# Side-chain chemistry of a minibinder against a bacterial glutaredoxin

The site on this bacterial glutaredoxin family protein poses a problem of mixed chemistry. Aromatic rings and a proline lie beside exposed backbone groups, with basic and acidic side chains around them. A binder has to cover the nonpolar surface without leaving buried polar groups short of partners.

Target sequence: MTMADEVFLYALSTCPWCRKAKQWFADNQVPFDYVDIDQLKGAEQDAAAEKAYELSGARRFPVAVINGEVVAGYNPSRYLELLKSGGW

Starting design, a helical minibinder of 89 residues: SMPMKRYYRRQLREVKRDFYRAFREKRREKTTRKALMQIIILEASFNENASFLQALLDSPADDAEVQREMRATLARMQRLLRELEAVHN

Predicted structure:
Amino acid sequence: MTMADEVFLYALSTCPWCRKAKQWFADNQVPFDYVDIDQLKGAEQDAAAEKAYELSGARRFPVAVINGEVVAGYNPSRYLELLKSGGW
Amino acid sequence: SMPMKRYYRRQLREVKRDFYRAFREKRREKTTRKALMQIIILEASFNENASFLQALLDSPADDAEVQREMRATLARMQRLLRELEAVHN
């Protein structure tokens, strides 16, 4: 079945909104991956930060990429709109 | 109530921990002339912690003592963010 969602978060380990988003996806049984940009080093950190800002156009975290669509900041209503899972 | 007071005190403690850790890292980066992007990332962390604390303050069920401590913490965080911004200019 090809109904699985693709969810990735650009996050910061020192960001409480990022922790809320991670918990929200976990609570809703949505598999996700993430990177805590502040825990990366060197060029890898620079690249991840640049990508996050490019996607969102803002300095807000987390930046969620859900099935190819970008959500800047903690926004569960928007997460629900973009998730394909849940049917029957 | 006691369960709500405990919840808000835990959230406040976690915000303080995260904010001050990020602030110390930001100050250290300025003294070592780290890349601009790293500074921007740390500033974003500061702002997200302040935003989160403001959202907690907007909650209708806060204990007055906890609310006073949250307001004081937010004011201190905002002062530190202005201090950090001034060093950049």

All structures and outcomes here are computed predictions, unconfirmed by experiment. Each mutant is made from, and compared with, the best design so far, called the parent. Mutations are always in the binder.

## 1. R21L and I40L

R21L with I40L is predicted to be affinity-neutral. In helix 1, binder R21 only grazes target S13 and T14, and leucine there has no persistent contact. In helix 2, binder position 40 rests against target R59 as either isoleucine or leucine. Losing a marginal contact and exchanging two similar hydrophobic side chains plausibly changes little. The starting design remains the parent.

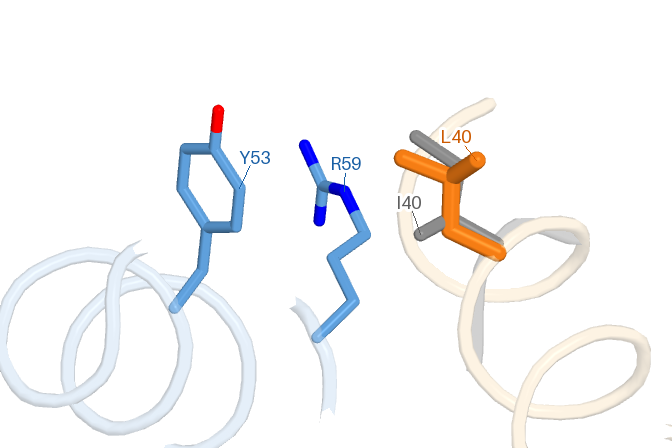
Binder I40L beside target Y53 and R59, with the old side chain in gray, the new one in orange and target residues in blue. These views use one predicted model apiece and draw its polar contacts as dashes; the text follows the consensus of the predictions, so the two can differ.

## 2. I41V and F52I

For this binder, I41V with F52I severely hinders predicted binding. In the parent's helix 2, I41 lies against target I37, Q45 and A49, while F52 covers target P16, W17 and K20. The mutant has no reliable placement on the target, so its contacts are unknown. Both replacements are hydrophobic but smaller, suggesting that size or shape matters at one or both positions. Neither is kept.

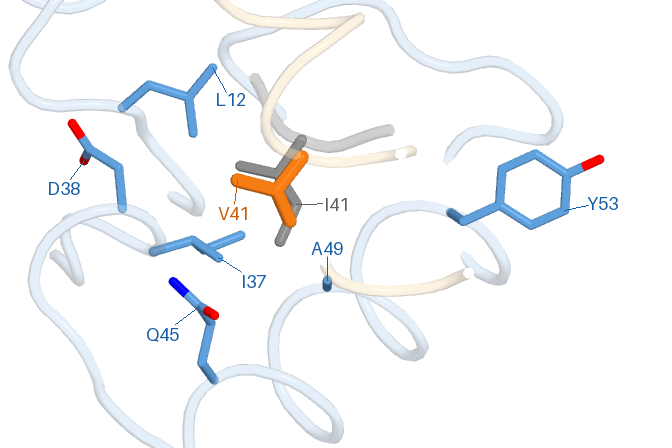
Binder I41V among target L12, I37, D38, Q45, A49 and Y53.

## 3. D18N and A22I

The D18N and A22I mutant is predicted to bind more strongly than the parent. In helix 1, binder D18 touches target T14 and forms a salt bridge with target R19. Asparagine gives up the bridge, stays against T14 and hydrogen bonds to its backbone. One turn along, binder I22 reaches target T14, where alanine has no lasting contact.

Elsewhere, binder Q11 gains a hydrogen bond to target R19, and binder S45 loses one to the target T14 backbone. Fuller coverage of this threonine may explain the gain, though the two contributions cannot be separated. Both mutations are carried forward.

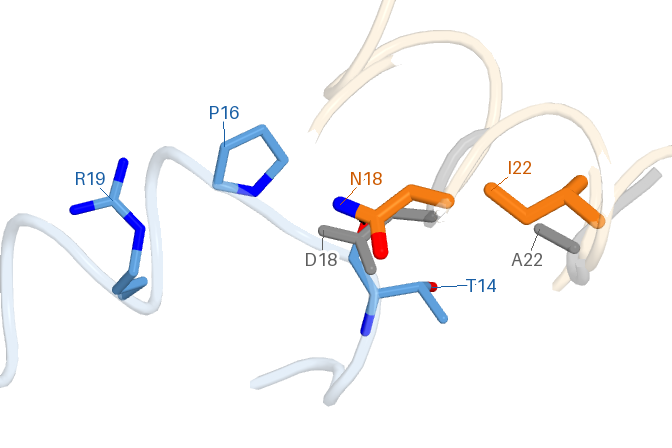
Binder D18N and A22I with target T14, P16 and R19.

## 4. M37R and S45A

The computed outcome of M37R with S45A is no real change in binding. In helix 2, binder M37 lies across target D46, A49 and Y53, whereas arginine touches only D46, without a salt bridge despite their opposite charges. Binder S45 hydrogen bonds to target T14, while alanine merely brushes target L12 and T14. Either the lost contacts matter little or the mutations offset each other. The parent is unchanged.

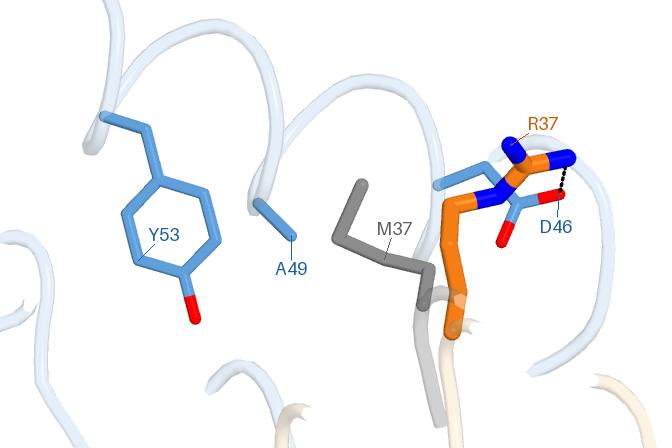
Binder M37R near target D46, A49 and Y53.

## 5. E14Q and E48Q

With E14Q and E48Q, the modelled association seems to deteriorate. In helix 1, binder position 14 stays against target R19, but its salt bridge becomes a hydrogen bond. In helix 2, binder Q48 reproduces the glutamate's contacts with target C15, W17 and F61, including the hydrogen bond to the F61 backbone.

With the contacts so similar, a likely cause is the loss of negative charge near target arginines R19, R59 and R60. Neither mutation is retained.

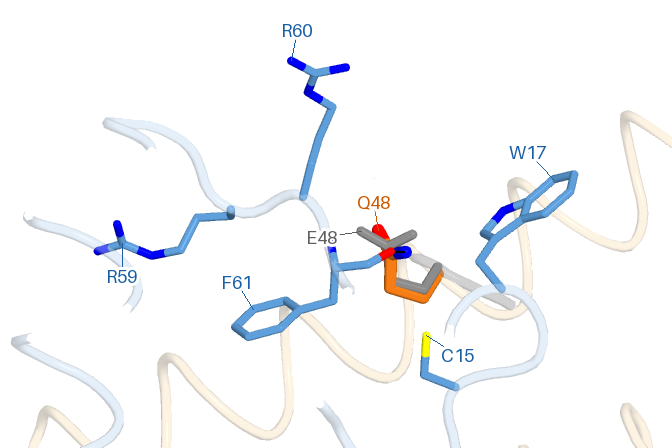
Binder E48Q with target C15, W17, R59, R60 and F61.

## 6. N18I and N49G

N18I with N49G rates as a heavy loss for predicted binding. In the parent, N18 in helix 1 and N49 in helix 2 both hydrogen bond to the target T14 backbone, and N49 also meets target P16. No dependable bound arrangement emerges for the mutant. Neither replacement offers a side-chain hydrogen bond, and glycine may also destabilize the helix. Both asparagines stay.

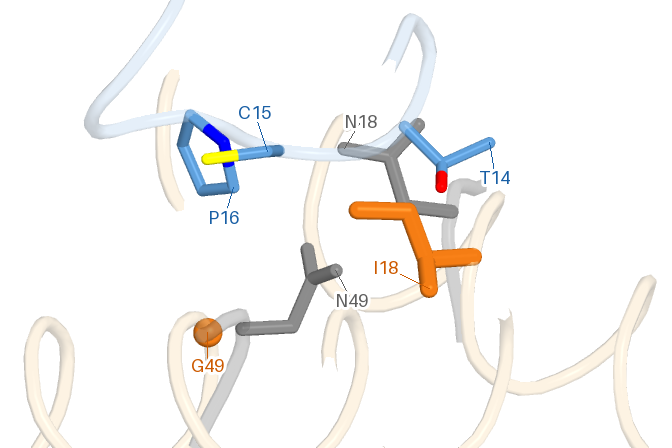
Binder N18I and N49G, overlaid on the parent's pose, with target T14, C15 and P16.

## 7. Q11E and I40L

Q11E with I40L is predicted to be affinity-enhancing. In helix 1, binder Q11 hydrogen bonds to target R19, while glutamate holds no stable contact. In helix 2, binder I40 touches target Y53 and R59, and leucine retains only R59.

These contacts do not explain the gain. Longer-range attraction between binder E11 and target R19 is possible, and would fit the neutral result of mutant 1, which also contains I40L, but neither mutation is tested alone. Both enter the parent.

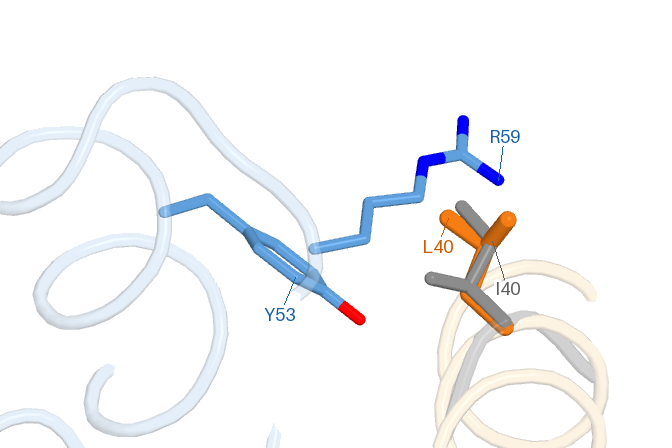
Binder I40L next to target Y53 and R59.

## 8. N49K and S51D

For this binder, N49K with S51D greatly hinders modelled binding. In the parent's helix 2, N49 hydrogen bonds to the target T14 backbone and touches target P16, while S51 hydrogen bonds to target W17. The mutant cannot be placed with confidence. Lysine may be too long to replace the asparagine, and either new charge could be costly to remove from water. Both mutations are dropped.

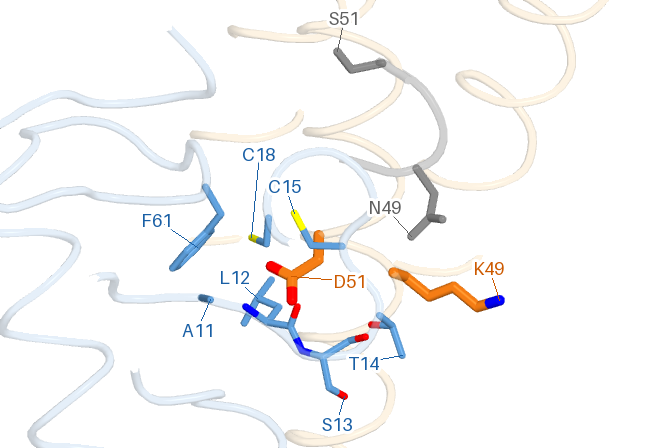
Binder N49K and S51D, overlaid on the parent's pose, with target A11 through C15, C18 and F61.

## 9. S45A and M77I

The S45A and M77I mutant is a stronger predicted binder than the parent. Binder position 45 again trades its hydrogen bond to target T14 for glancing contact with target L12 and T14. Binder position 77, in helix 3, has no regular target contact before or after. Binder R21 gains a hydrogen bond to the target S13 backbone.

Alanine favors helices and may steady helix 2. However, S45A brings no net gain alongside M37R in mutant 4, so the benefit may depend on M77I or on context. Both mutations are carried forward.

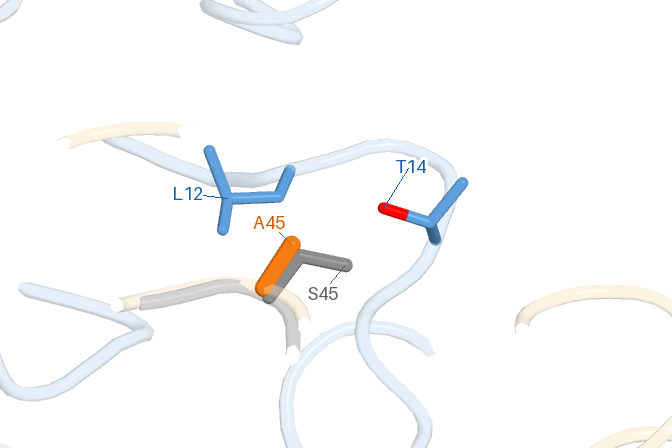
Binder S45A beside target L12 and T14.

## 10. K26A and A61F

The predicted outcome of K26A with A61F is essentially unchanged binding. Binder position 26 in helix 1 and position 61 in a loop make no sustained contact with the target in either form, which probably explains the result. The hydrogen bond from binder R21 to target S13 disappears without evident cost. The parent stands.

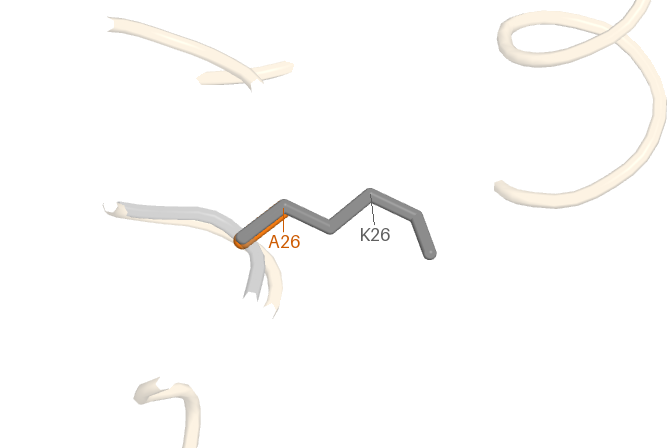
Binder K26A, with no target residue near enough to draw.

## 11. E14Q and F23Y

With E14Q and F23Y, the computed association seems to hold. Binder Q14 again replaces the salt bridge to target R19 with a hydrogen bond, and position 23, also in helix 1, engages the target with neither ring. Binder M37 gains contact with target Y53, while binder R21 loses its bond to target S13.

Tolerance of E14Q here points to E48Q as the likelier liability in mutant 5, although the parents differ and F23Y could mask a cost. This pair is not adopted.

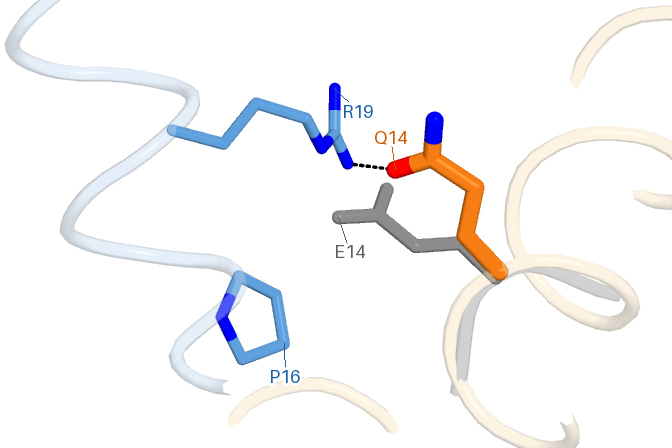
Binder E14Q with target P16 and R19.

## 12. E14Y and S51W

E14Y with S51W rates as neutral for predicted binding. Binder Y14 gives up the salt bridge to target R19 and lies against target P16 and R19. Binder W51 exchanges the serine's hydrogen bond to target W17 for contact with target R60, which also gains a salt bridge from binder E48.

Meanwhile, binder Y7 and F52 lose their contacts with target K20, and binder L40 leaves target R59. The gains and losses appear to balance, and the parent is retained.

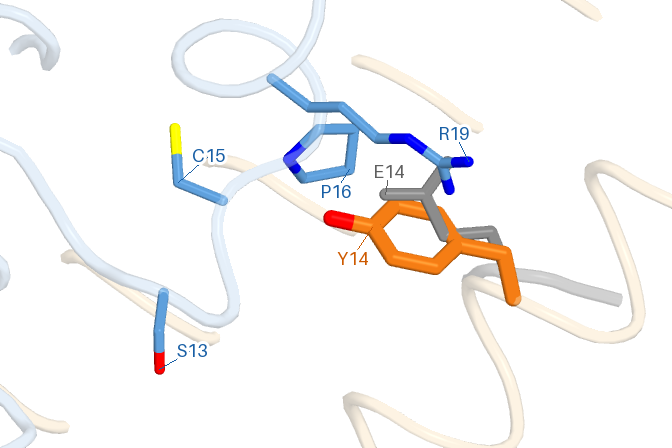
Binder E14Y near target S13, C15, P16 and R19.

## 13. I41P and A45R

I41P with A45R is predicted to be strongly affinity-reducing. In the parent, I41 sits against target Q45 and A49, and A45 lightly touches target L12 and T14. The mutant yields no trustworthy complex. Proline lacks the backbone NH that helix 2 needs, and arginine may be too bulky so close to the target loop. Either could suffice, and neither is kept.

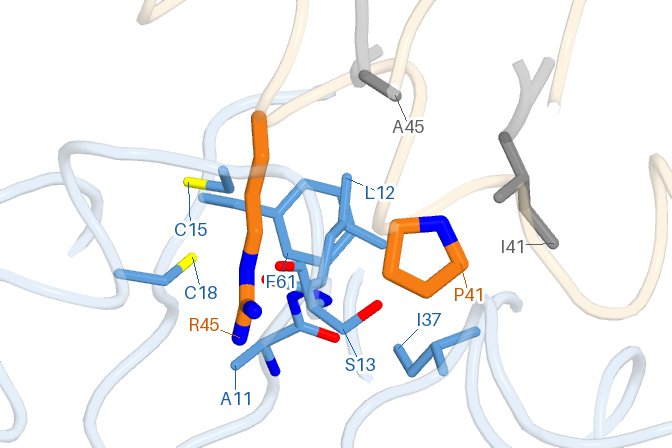
Binder I41P and A45R, overlaid on the parent's pose, with target A11, L12, S13, C15, C18, I37 and F61.

## 14. M37Y and N49V

For this binder, M37Y with N49V is expected to hinder binding sharply. The parent's M37 contacts target D46, A49 and E50, and its N49 bonds to the target T14 backbone beside P16. The mutant's position on the target is too uncertain to assign contacts.

Valine cannot supply that hydrogen bond, and glycine, lysine and valine at binder position 49 all accompany large losses. This implicates the asparagine, although each case includes another mutation. The parent stays.

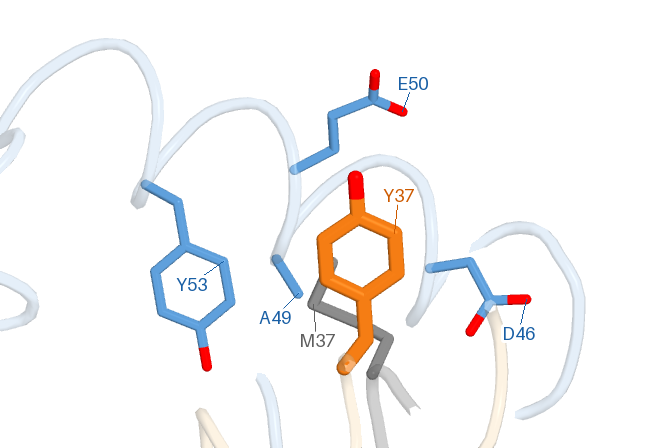
Binder M37Y with target D46, A49, E50 and Y53.

## 15. S51W and F52Y

The S51W and F52Y mutant is about equal to the parent in predicted binding. Binder position 51 again shifts from target W17 to target R60. Binder Y52 preserves the ring's contacts with target P16, W17 and K20 and adds a hydrogen bond to target R19, suggesting that either aromatic fits.

Binder E48 gains a salt bridge to target R60 and binder M37 reaches target Y53, while binder Y7 loses its bond to target K20. The added contacts bring no net benefit, and neither mutation is adopted.

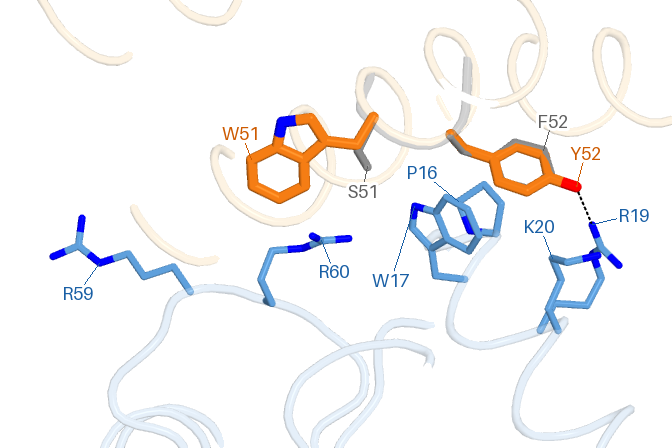
Binder F52Y and S51W with target P16, W17, R19, K20, R59 and R60.

## 16. F23Y and L74K

The predicted outcome of F23Y with L74K is a large gain in binding. Neither binder position 23 in helix 1 nor position 74 in helix 3 holds a target contact before or after, so direct contacts do not explain it.

Helix 3, however, now engages the target: binder E69 forms a salt bridge with target R19, and binder R76 lies against target T14. In helix 1, Y7 loses its bond to target K20, E14 stops packing against target R19, and E11 loses an apparently intermittent salt bridge to that arginine.

Replacing leucine with a charged residue may rearrange the helices. The neutral result of mutant 11, which contains F23Y, fits that reading but does not isolate L74K. Both mutations are kept.

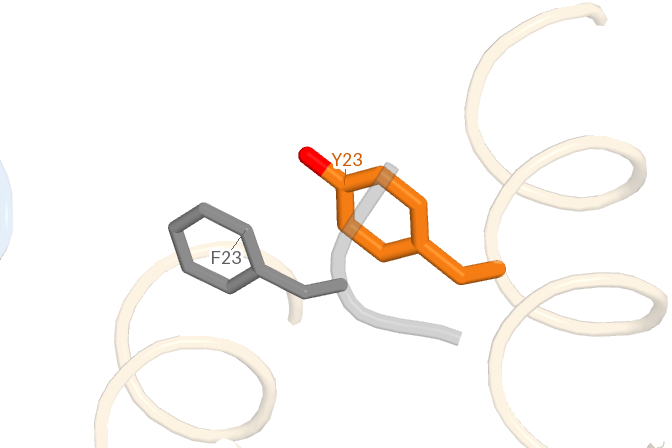
Binder F23Y, with the earlier binder overlaid on the mutant's pose and no target residue near enough to draw.

## The final design and the target's preferences

Mutant 16 is the best design overall and is predicted to bind far better than the starting design. It carries Q11E, D18N, A22I, F23Y, I40L, S45A, L74K and M77I.

Final sequence: SMPMKRYYRRELREVKRNFYRIYREKRREKTTRKALMQILILEAAFNENASFLQALLDSPADDAEVQREMRATKARIQRLLRELEAVHN

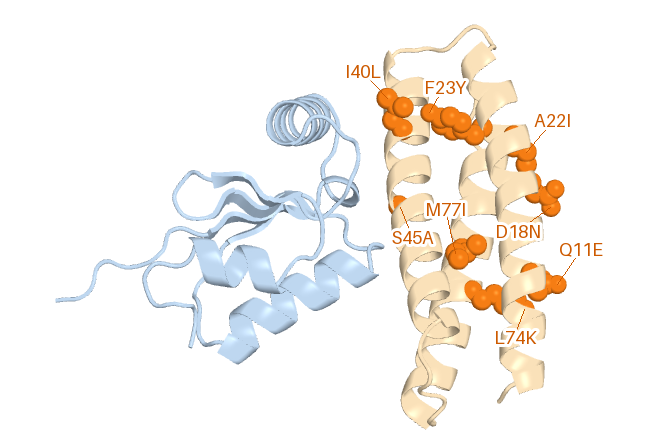
The final complex, with the target in pale blue, the binder in pale orange and side chains that differ from the start as orange spheres.

The predictions favor an interface carried by binder helix 2. At one end it presents aliphatic side chains: M37 against target D46 and A49, L40 against target R59, and I41 against target D38 and Q45. At the other, an aromatic ring at binder position 52 covers target P16, W17 and K20. Small residues suit the close approaches, with binder A44 on target F61, A55 on target W17, and A45 in the middle of the helix.

The favored polar groups are an asparagine at binder position 49, bonded to the target T14 backbone, and a glutamate at 48, bonded to the target F61 backbone and probably useful for its charge. Binder S51 bonds to target W17, though tryptophan is tolerated there. From helix 3, an acidic E69 pairs with target R19 and the long side chain of R76 covers target T14.

As far as paired mutations can show, the predictions disfavor replacing binder N49, neutralizing E48, shrinking I41 and F52 together, and combining proline at 41 with a bulky charge at 45. They do not reward every added contact. They favor preserving the helix 2 anchors while varying the residues around them, including those that do not touch the target.